Interviewer: The target is molybdopterin converting factor from Commensalibacter: MIKICYFGFLKEILNLEEEQIEWSEGDSQELLTFLRSRSAFWAENLSDQNIFRIAINKKIIYQTTSISPGDEVAILPPVTGG

The starting antibody Fv, numbered sequentially along its heavy (H:) and light (L:) chains, is: VH: QVQLQESGPGLVKPSETLSLTCTVSGFSVGDSYLHWVRQAPGKGLEWLGVIDNSGDTTYNTPFTSRLTISVDTSKNQFSLKLSSVTAADTAVYYCARELLNYLLHWGQGTLVTVSS VL: EIVLTQSPDFQSVTPKEKVTITCRASQSGGLLIHWYQQKPDQSPKLLIKHNSYRVSGIPSRFSGSGSGTDFTLTINSLEAEDAATYYCQQDEDNIVTFGQGTKLEIK

The predicted pose of the binder on its target:
């Protein structure tokens, strides 16, 4: 199992704050591929054209990174006003 | 270690009900999507149905009137019942565990022959 | 129902050759295709998940690609142990379909 948390406008437009999914092996890019496959709406909002970041266990990643069972994955919209 | 093992009678008479049990270890049947898939001798894989982690079932269309998939969480097992069998139901039957739309863990399969 | 059509149905191949197997879906829509290898008298074995992601322990000569309606499994430098039947699979809306299979034999 891994936990996925959605923040900011993603939480609102997906109407989903968090979920748990079964997970054996994979990386951050495979996770995005899976989430995009849920519907056209998910594909559009998690598109490569949109700016968002991924954190694994509260650490922002900048490249494709392995995800293991027990990990917490956050999908973060772009920082605003910062 | 995740394991799945099919068990049940290897011979079933025509018109009777084929009944198989899949015993699992290394995970709880209540937490997974669980499938039955069969393969007639010399033929391809044929999906029969799935039971999800809420107990809801989805069956392949040709089998909707004859197929029942159920789970027994106390025994960590799930089962298949296929009623009114004919020789066309002779096949190797597999149970399988789904993760993220793919079937990762498979049982070894059990041959069921439908014959008088 | 999404129909998966594999090509070819059968291919006789020489070791060390590159082999490409295609899987075409009857509908598009963000499908994820998974590839299985099945040797005689064995259960299917997952090779590639989510179009292109190789399962841990699968040799690097196996790769998957594709999107939309057209997907491929490639075996780069075939080995004799790769003689088997290969299936593609999808799981849209909890309805599973398999391709009809592609049998590879060694010349």
């Amino acid at each position: 199992m891994i936990k996925i948390c959605y923040f900011g406008f993603l939480k609102e437009i997906l109407n989903l704050e968090e979920e748990q999914i079964e997970w054996s092996e994979g990386d951050s890019q495979e996770l995005l591929t899976f989430l995009r496959s849920r519907s056209a709406f998910w594909a559009e909002n998690l598109s490569d054209q949109n700016i968002f970041r991924i954190a694994i266990n509260k650490k922002i990643i900048y490249q494709t990174t392995s995800i293991s069972p027990g990990d917490e994955v956050a999908i973060l919209p772009p920082v605003t006003g910062g | 270690q995740v394991q799945l093992q099919e068990s049940g009678p290897g011979l079933v008479k025509p018109s009777e009900t084929l009944s198989l049990t899949c015993t699992v270890s290394g995970f709880s049947v209540g937490d997974s999507y669980l499938h039955w898939v069969r393969q007639a001798p010399g033929k391809g894989l044929e999906w029969l149905g799935v039971i999800d982690n809420s107990g809801d079932t989805t069956y392949n269309t040709p089998f909707t009137s004859r197929l029942t998939i159920s789970v027994d969480t106390s025994k960590n097992q799930f089962s298949l019942k296929l009623s009114s069998v004919t020789a066309a139901d002779t096949a190797v039957y597999y149970c399988a565990r789904e993760l993220l739309n793919y079937l990762l863990h498979w049982g070894q399969g059990t041959l069921v022959t439908v014959s008088s | 129902e999404i129909v998966l059509t594999q090509s070819p149905d059968f291919q006789s191949v020489t070791p060390k050759e590159k082999v490409t197997i295609t899987c075409r879906a009857s509908q598009s829509g963000g499908l994820l295709i998974h590839w299985y290898q099945q040797k005689p008298d064995q259960s299917p074995k997952l090779l590639i998940k989510h179009n292109s992601y190789r399962v841990s322990g699968i040799p690097s000569r196996f790769s998957g690609s594709g999107s939309g309606t057209d997907f491929t499994l490639t075996i780069n430098s075939l080995e004799a142990e790769d003689a088997a039947t290969y299936y593609c699979q999808q799981d849209e809306d909890n309805i599973v379909t398999f391709g009809q299979g592609t049998k590879l034999e060694i010349k």

Designer: Every structure and effect on binding here is a model's prediction, not a measurement.

Interviewer: What does L:H50→Y do in CDR-L2?

Designer: Predicted affinity is lower than for the start, which remains the template, our running best. The histidine hydrogen-bonds to target E30 and lies against target F34. The tyrosine variant cannot be placed reliably; perhaps its longer side chain cannot keep that bond's geometry.

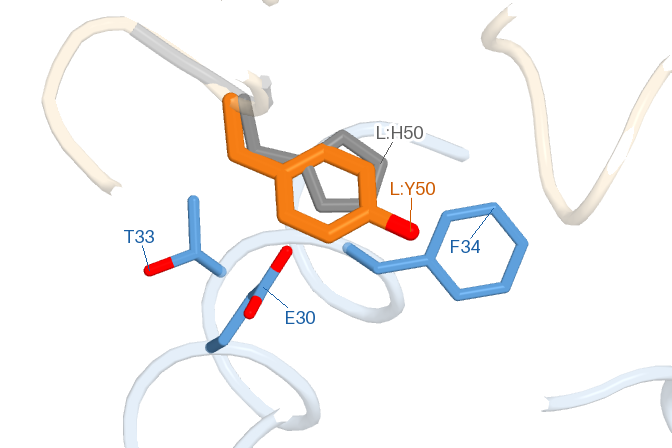
L:H50→Y overlaid on the template's pose near target E30, T33 and F34, with the old side chain gray, the new one orange and the target blue. Throughout, dashed lines are the polar contacts of just the one model drawn; a bond that most other predictions lack is treated as absent in the text.

Interviewer: And H:S32→N, in CDR-H1?

Designer: The predicted effect is negative. Serine's hydroxyl hydrogen-bonds to target E22. Asparagine's contacts are uncertain, but although it can also donate a hydrogen bond, it may be too long for this spacing.

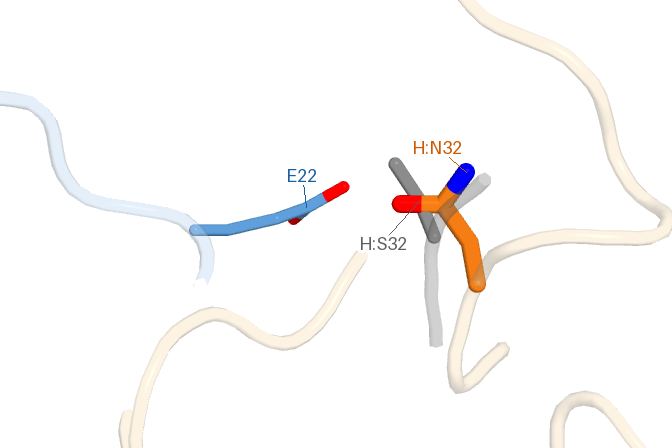
H:S32→N beside target E22.

Interviewer: What about L:Y53→F, in CDR-L2?

Designer: Predicted affinity is about the same, so the template stays. Tyrosine rests against target E30 and T33 and hydrogen-bonds to T33. Phenylalanine loses the bond, keeps the packing and adds target Q29, while L:K49 loses its packing against target E25. The hydroxyl appears dispensable.

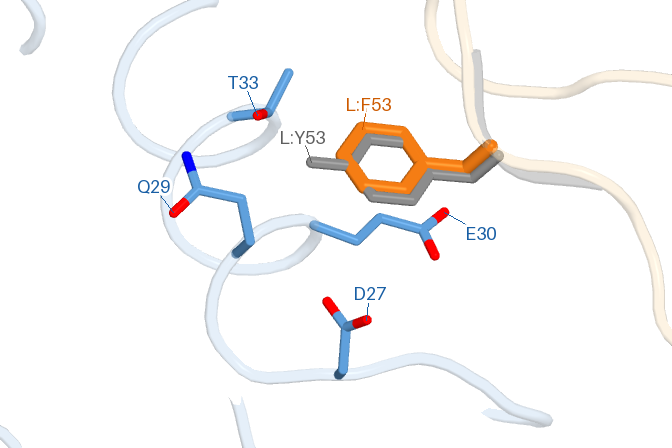
L:Y53→F with target D27, Q29, E30 and T33.

Interviewer: How do H:D31→S, H:L100→R and L:L32→V fare together?

Designer: They lower predicted affinity. In the template, H:D31 grazes target E22, H:L100 nestles against target I21, W23 and F34, and L:L32 meets target F34 and S37. Two hydrophobic contacts may suffer, but the variant's arrangement is unclear, and this combination cannot single out one replacement.

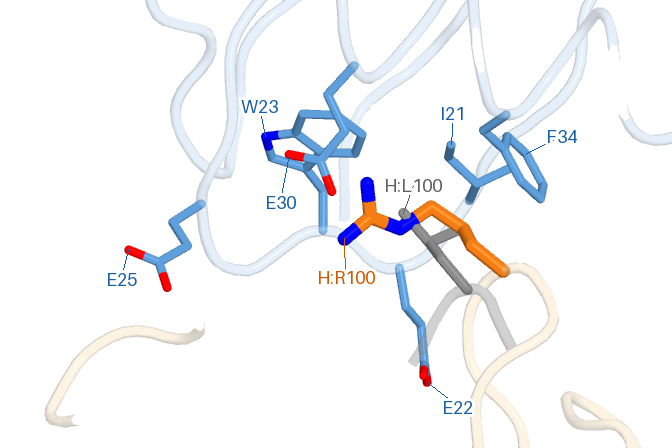
H:L100→R among target I21, E22, W23, E25, E30 and F34.

Interviewer: What happens with H:N101→P, in CDR-H3?

Designer: Its predicted effect is negative. Asparagine only brushes target F34 and S37, and proline's placement is uncertain, so contacts explain little. Proline restricts the backbone and might distort the loop carrying H:L100.

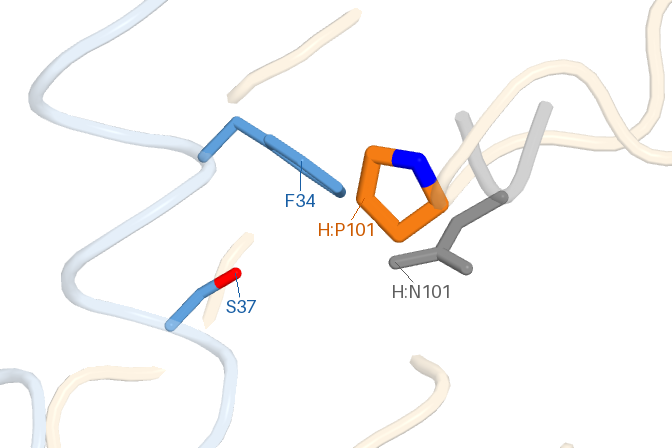
H:N101→P near target F34 and S37.

Interviewer: And H:R97→Y, in the same loop?

Designer: Predicted affinity falls. Arginine forms a salt bridge with target E22. No dependable complex emerges with tyrosine, plausibly because a neutral ring cannot replace that charge pairing.

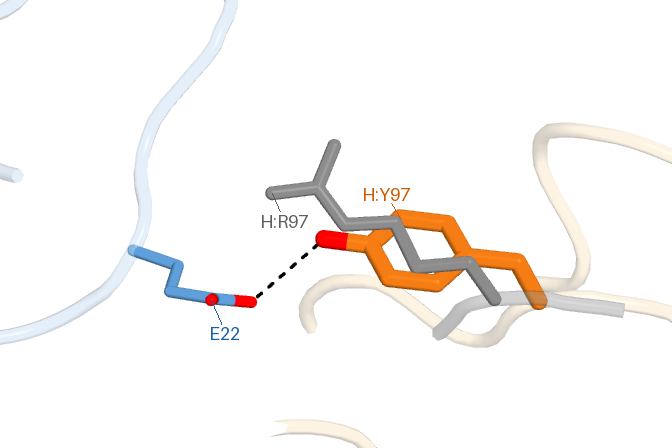
H:R97→Y beside target E22.

Interviewer: How does L:Y53→M compare with the template?

Designer: It has lower predicted affinity. Tyrosine covers target E30 and T33, whereas methionine's contacts are unresolved. Since phenylalanine manages without the hydroxyl, the likelier loss is the flat, rigid ring.

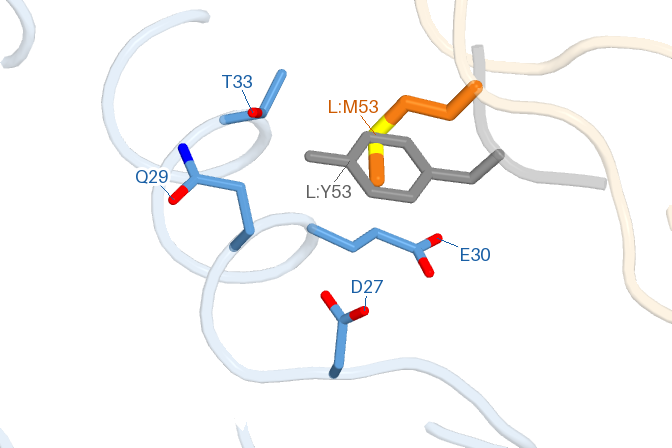
L:Y53→M with target D27, Q29, E30 and T33.

Interviewer: What about L:L32→H, in CDR-L1?

Designer: The predicted effect is negative. Leucine lies against F34 and S37 on a target helix. The model cannot settle this variant's position, but a more polar, planar histidine may suit that surface less well.

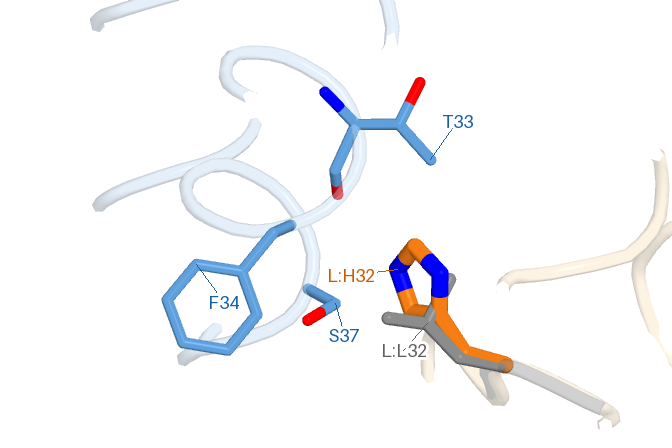
L:L32→H overlaid on the template's pose near target T33, F34 and S37.

Interviewer: And H:L100→R on its own?

Designer: Predicted affinity is lower. This CDR-H3 leucine sits against target I21, W23 and F34, a hydrophobic patch. Arginine's position is uncertain, though drawing its charge out of water into such surroundings is probably costly.

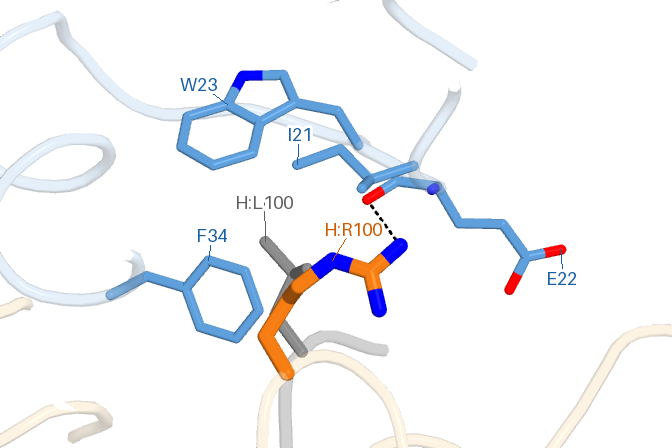
H:L100→R with target I21, E22, W23 and F34.

Interviewer: Next door, what does H:L99→I do?

Designer: Predicted affinity is higher, and this variant becomes the template. Leucine touches target E22, W23 and S24, while isoleucine keeps only E22, so contacts do not explain the gain. Branching closer to the backbone might help shape CDR-H3.

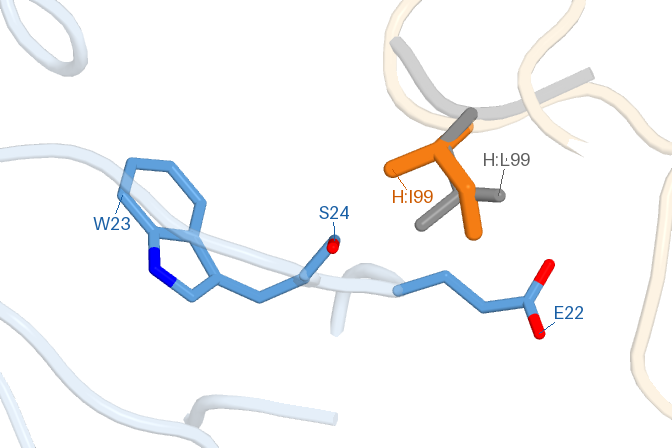
H:L99→I beside target E22, W23 and S24.

Interviewer: What about L:G30→L, in CDR-L1?

Designer: The predicted effect is positive, and the replacement joins H:I99 in the template. Glycine scarcely reaches target S37, whereas leucine rests against both S37 and S39, where the target helix gives way to a loop. The added side chain probably helps by covering more surface.

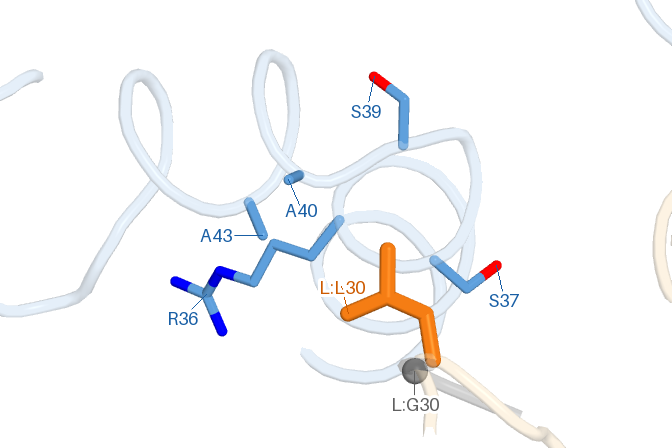
L:G30→L with target R36, S37, S39, A40 and A43.

Interviewer: How does the combination of H:L104→I, L:L32→I and L:Y53→L fare?

Designer: Predicted affinity is far lower. In the template, H:L104 skims target S24, L:L32 meets target S37, and L:Y53 covers target E30 and T33. The new contacts cannot be assigned. Losing the ring would fit the methionine result, but either isoleucine could contribute.

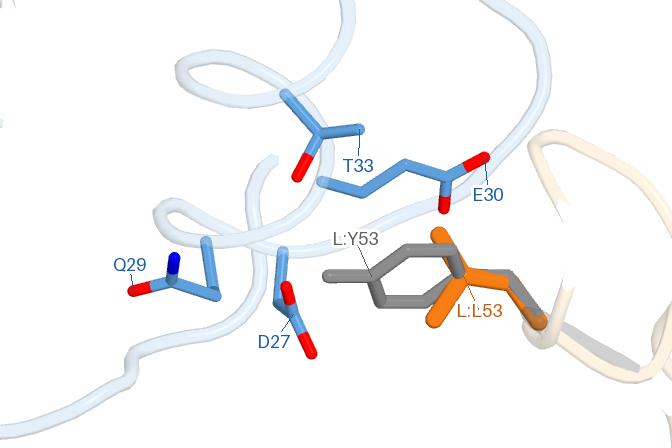
L:Y53→L overlaid on the template's pose near target D27, Q29, E30 and T33.

Interviewer: And H:D31→T, in CDR-H1?

Designer: The predicted effect is neutral, so the template keeps aspartate. Both side chains make only glancing contact with target E22, which may be why removing a negative charge near it matters little.

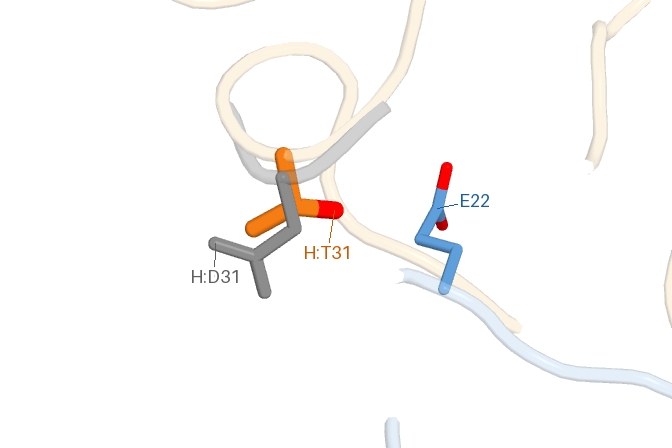
H:D31→T beside target E22.

Interviewer: What does H:L100→F do?

Designer: Predicted affinity is much lower. Leucine fits against target I21, W23 and F34, while the phenylalanine variant finds no convincing position. Being hydrophobic seems insufficient here: the larger, rigid ring may not fit the space.

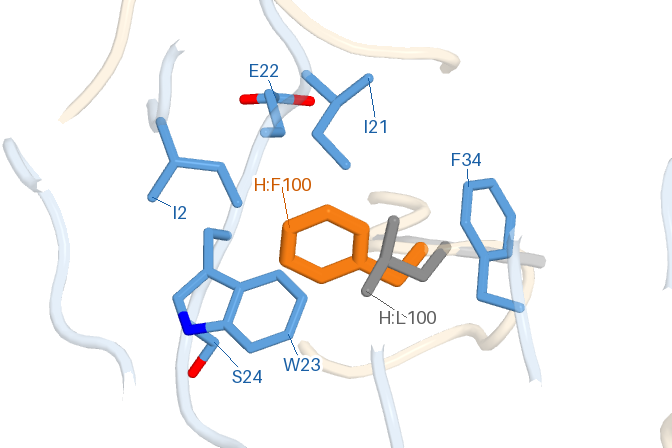
H:L100→F overlaid on the template's pose near target I2, I21, E22, W23, S24 and F34.

Interviewer: What comes of L:L32→V, L:H50→K and L:R54→K together?

Designer: A strongly negative predicted effect. The template has L:L32 against target S37, L:H50 hydrogen-bonded to target E30, and L:R54 just grazing target E25. The variant has no trustworthy placement. Lysine may miss histidine's geometry despite complementing E30's charge, and valine has less reach than leucine, but their effects cannot be separated.

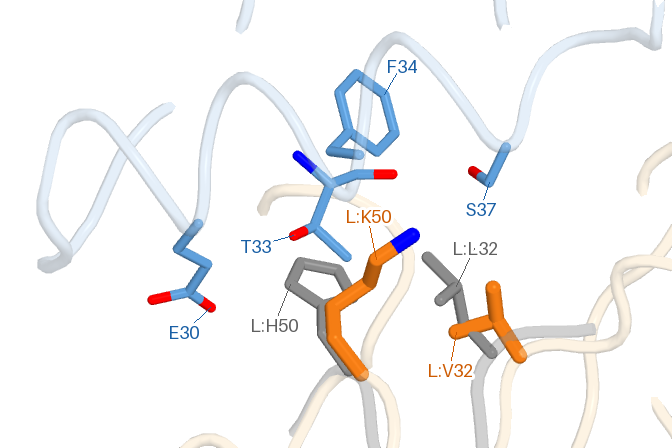
L:H50→K and L:L32→V overlaid on the template's pose near target E30, T33, F34 and S37.

Interviewer: And H:D31→T with H:N101→G and L:Y53→F?

Designer: Predicted affinity is higher, and all three enter the template. H:T31 still only brushes target E22, and H:G101 gives up asparagine's faint contact with target F34 and S37. L:F53 loses the hydrogen bond to target T33 but covers Q29, E30 and T33. Elsewhere, L:L32 gains packing against target F34, and L:K49 against target E30. Threonine and phenylalanine are each neutral alone, so glycine may help by letting CDR-H3 adjust, but no variant isolates it.

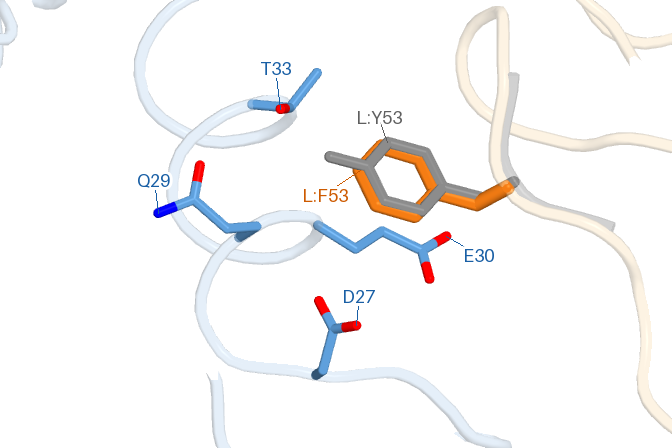
L:Y53→F with target D27, Q29, E30 and T33.

Interviewer: What about L:K49→Y, in the framework?

Designer: Predicted affinity drops sharply. Lysine lies along target E25 and E30, hydrogen-bonding to the backbone of E25 and forming a salt bridge with E30. Tyrosine's contacts are uncertain, but a bulky, neutral ring is unlikely to serve this acidic spot as well.

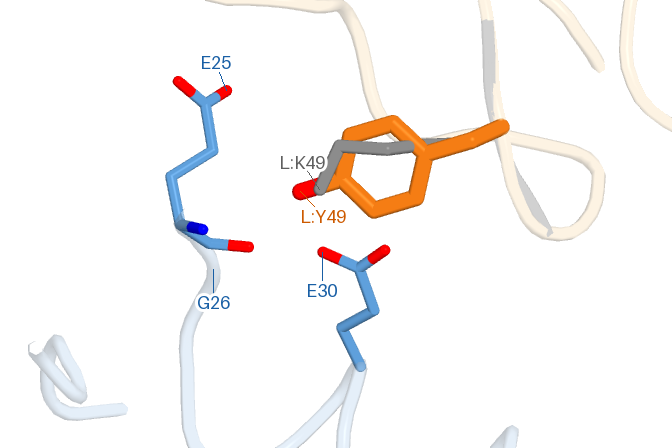
L:K49→Y overlaid on the template's pose near target E25, G26 and E30.

Interviewer: How does H:L100→R fare on the current template?

Designer: The predicted effect is strongly negative. Arginine keeps leucine's contacts with target W23 and F34 but loses I21. It adds a hydrogen bond to the backbone of target E22 and a salt bridge with target E30, while L:K49 gains a salt bridge with target E25. Those polar contacts apparently cannot make up for putting a charge on the hydrophobic patch.

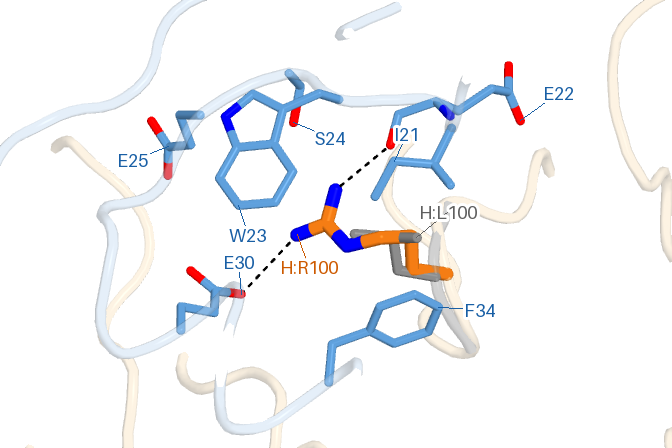
H:L100→R among target I21, E22, W23, S24, E25, E30 and F34.

Interviewer: Which design ranks best overall?

Designer: The one carrying H:D31→T, H:L99→I, H:N101→G, L:G30→L and L:Y53→F. Its predicted affinity is far higher than the start's, and its interface is modelled with confidence. Its sequence is: VH: QVQLQESGPGLVKPSETLSLTCTVSGFSVGTSYLHWVRQAPGKGLEWLGVIDNSGDTTYNTPFTSRLTISVDTSKNQFSLKLSSVTAADTAVYYCAREILGYLLHWGQGTLVTVSS VL: EIVLTQSPDFQSVTPKEKVTITCRASQSGLLLIHWYQQKPDQSPKLLIKHNSFRVSGIPSRFSGSGSGTDFTLTINSLEAEDAATYYCQQDEDNIVTFGQGTKLEIK

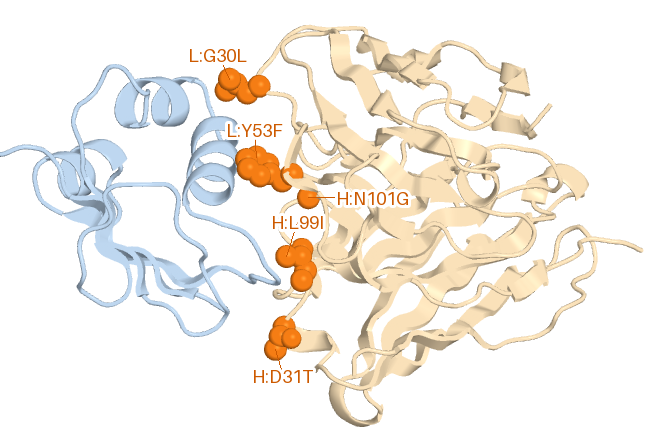
The whole final complex, with the target pale blue, the binder pale orange and side chains that differ from the start as orange spheres.

Interviewer: What does this target want from a binder?

Designer: The predictions favor a closely fitted hydrophobic center flanked by partners for the target's glutamates. Leucine suits H:100, against target I21, W23 and F34, and L:32, against target F34 and S37. Target E22 pairs with the small hydroxyl of H:S32 and the positive charge of H:R97. Target E30 takes L:K49 and L:H50, while target E25 meets L:K49 and the backbone of L:S56. Around these, the predictions favor an aromatic ring at L:53, leucine over glycine at L:30, and isoleucine over leucine at H:99. Glycine at H:101 is supported only in combination.

They disfavor arginine or phenylalanine at H:100, histidine at L:32, proline at H:101, losing the ring at L:53, and trading the glutamates' partners for bulkier or uncharged side chains.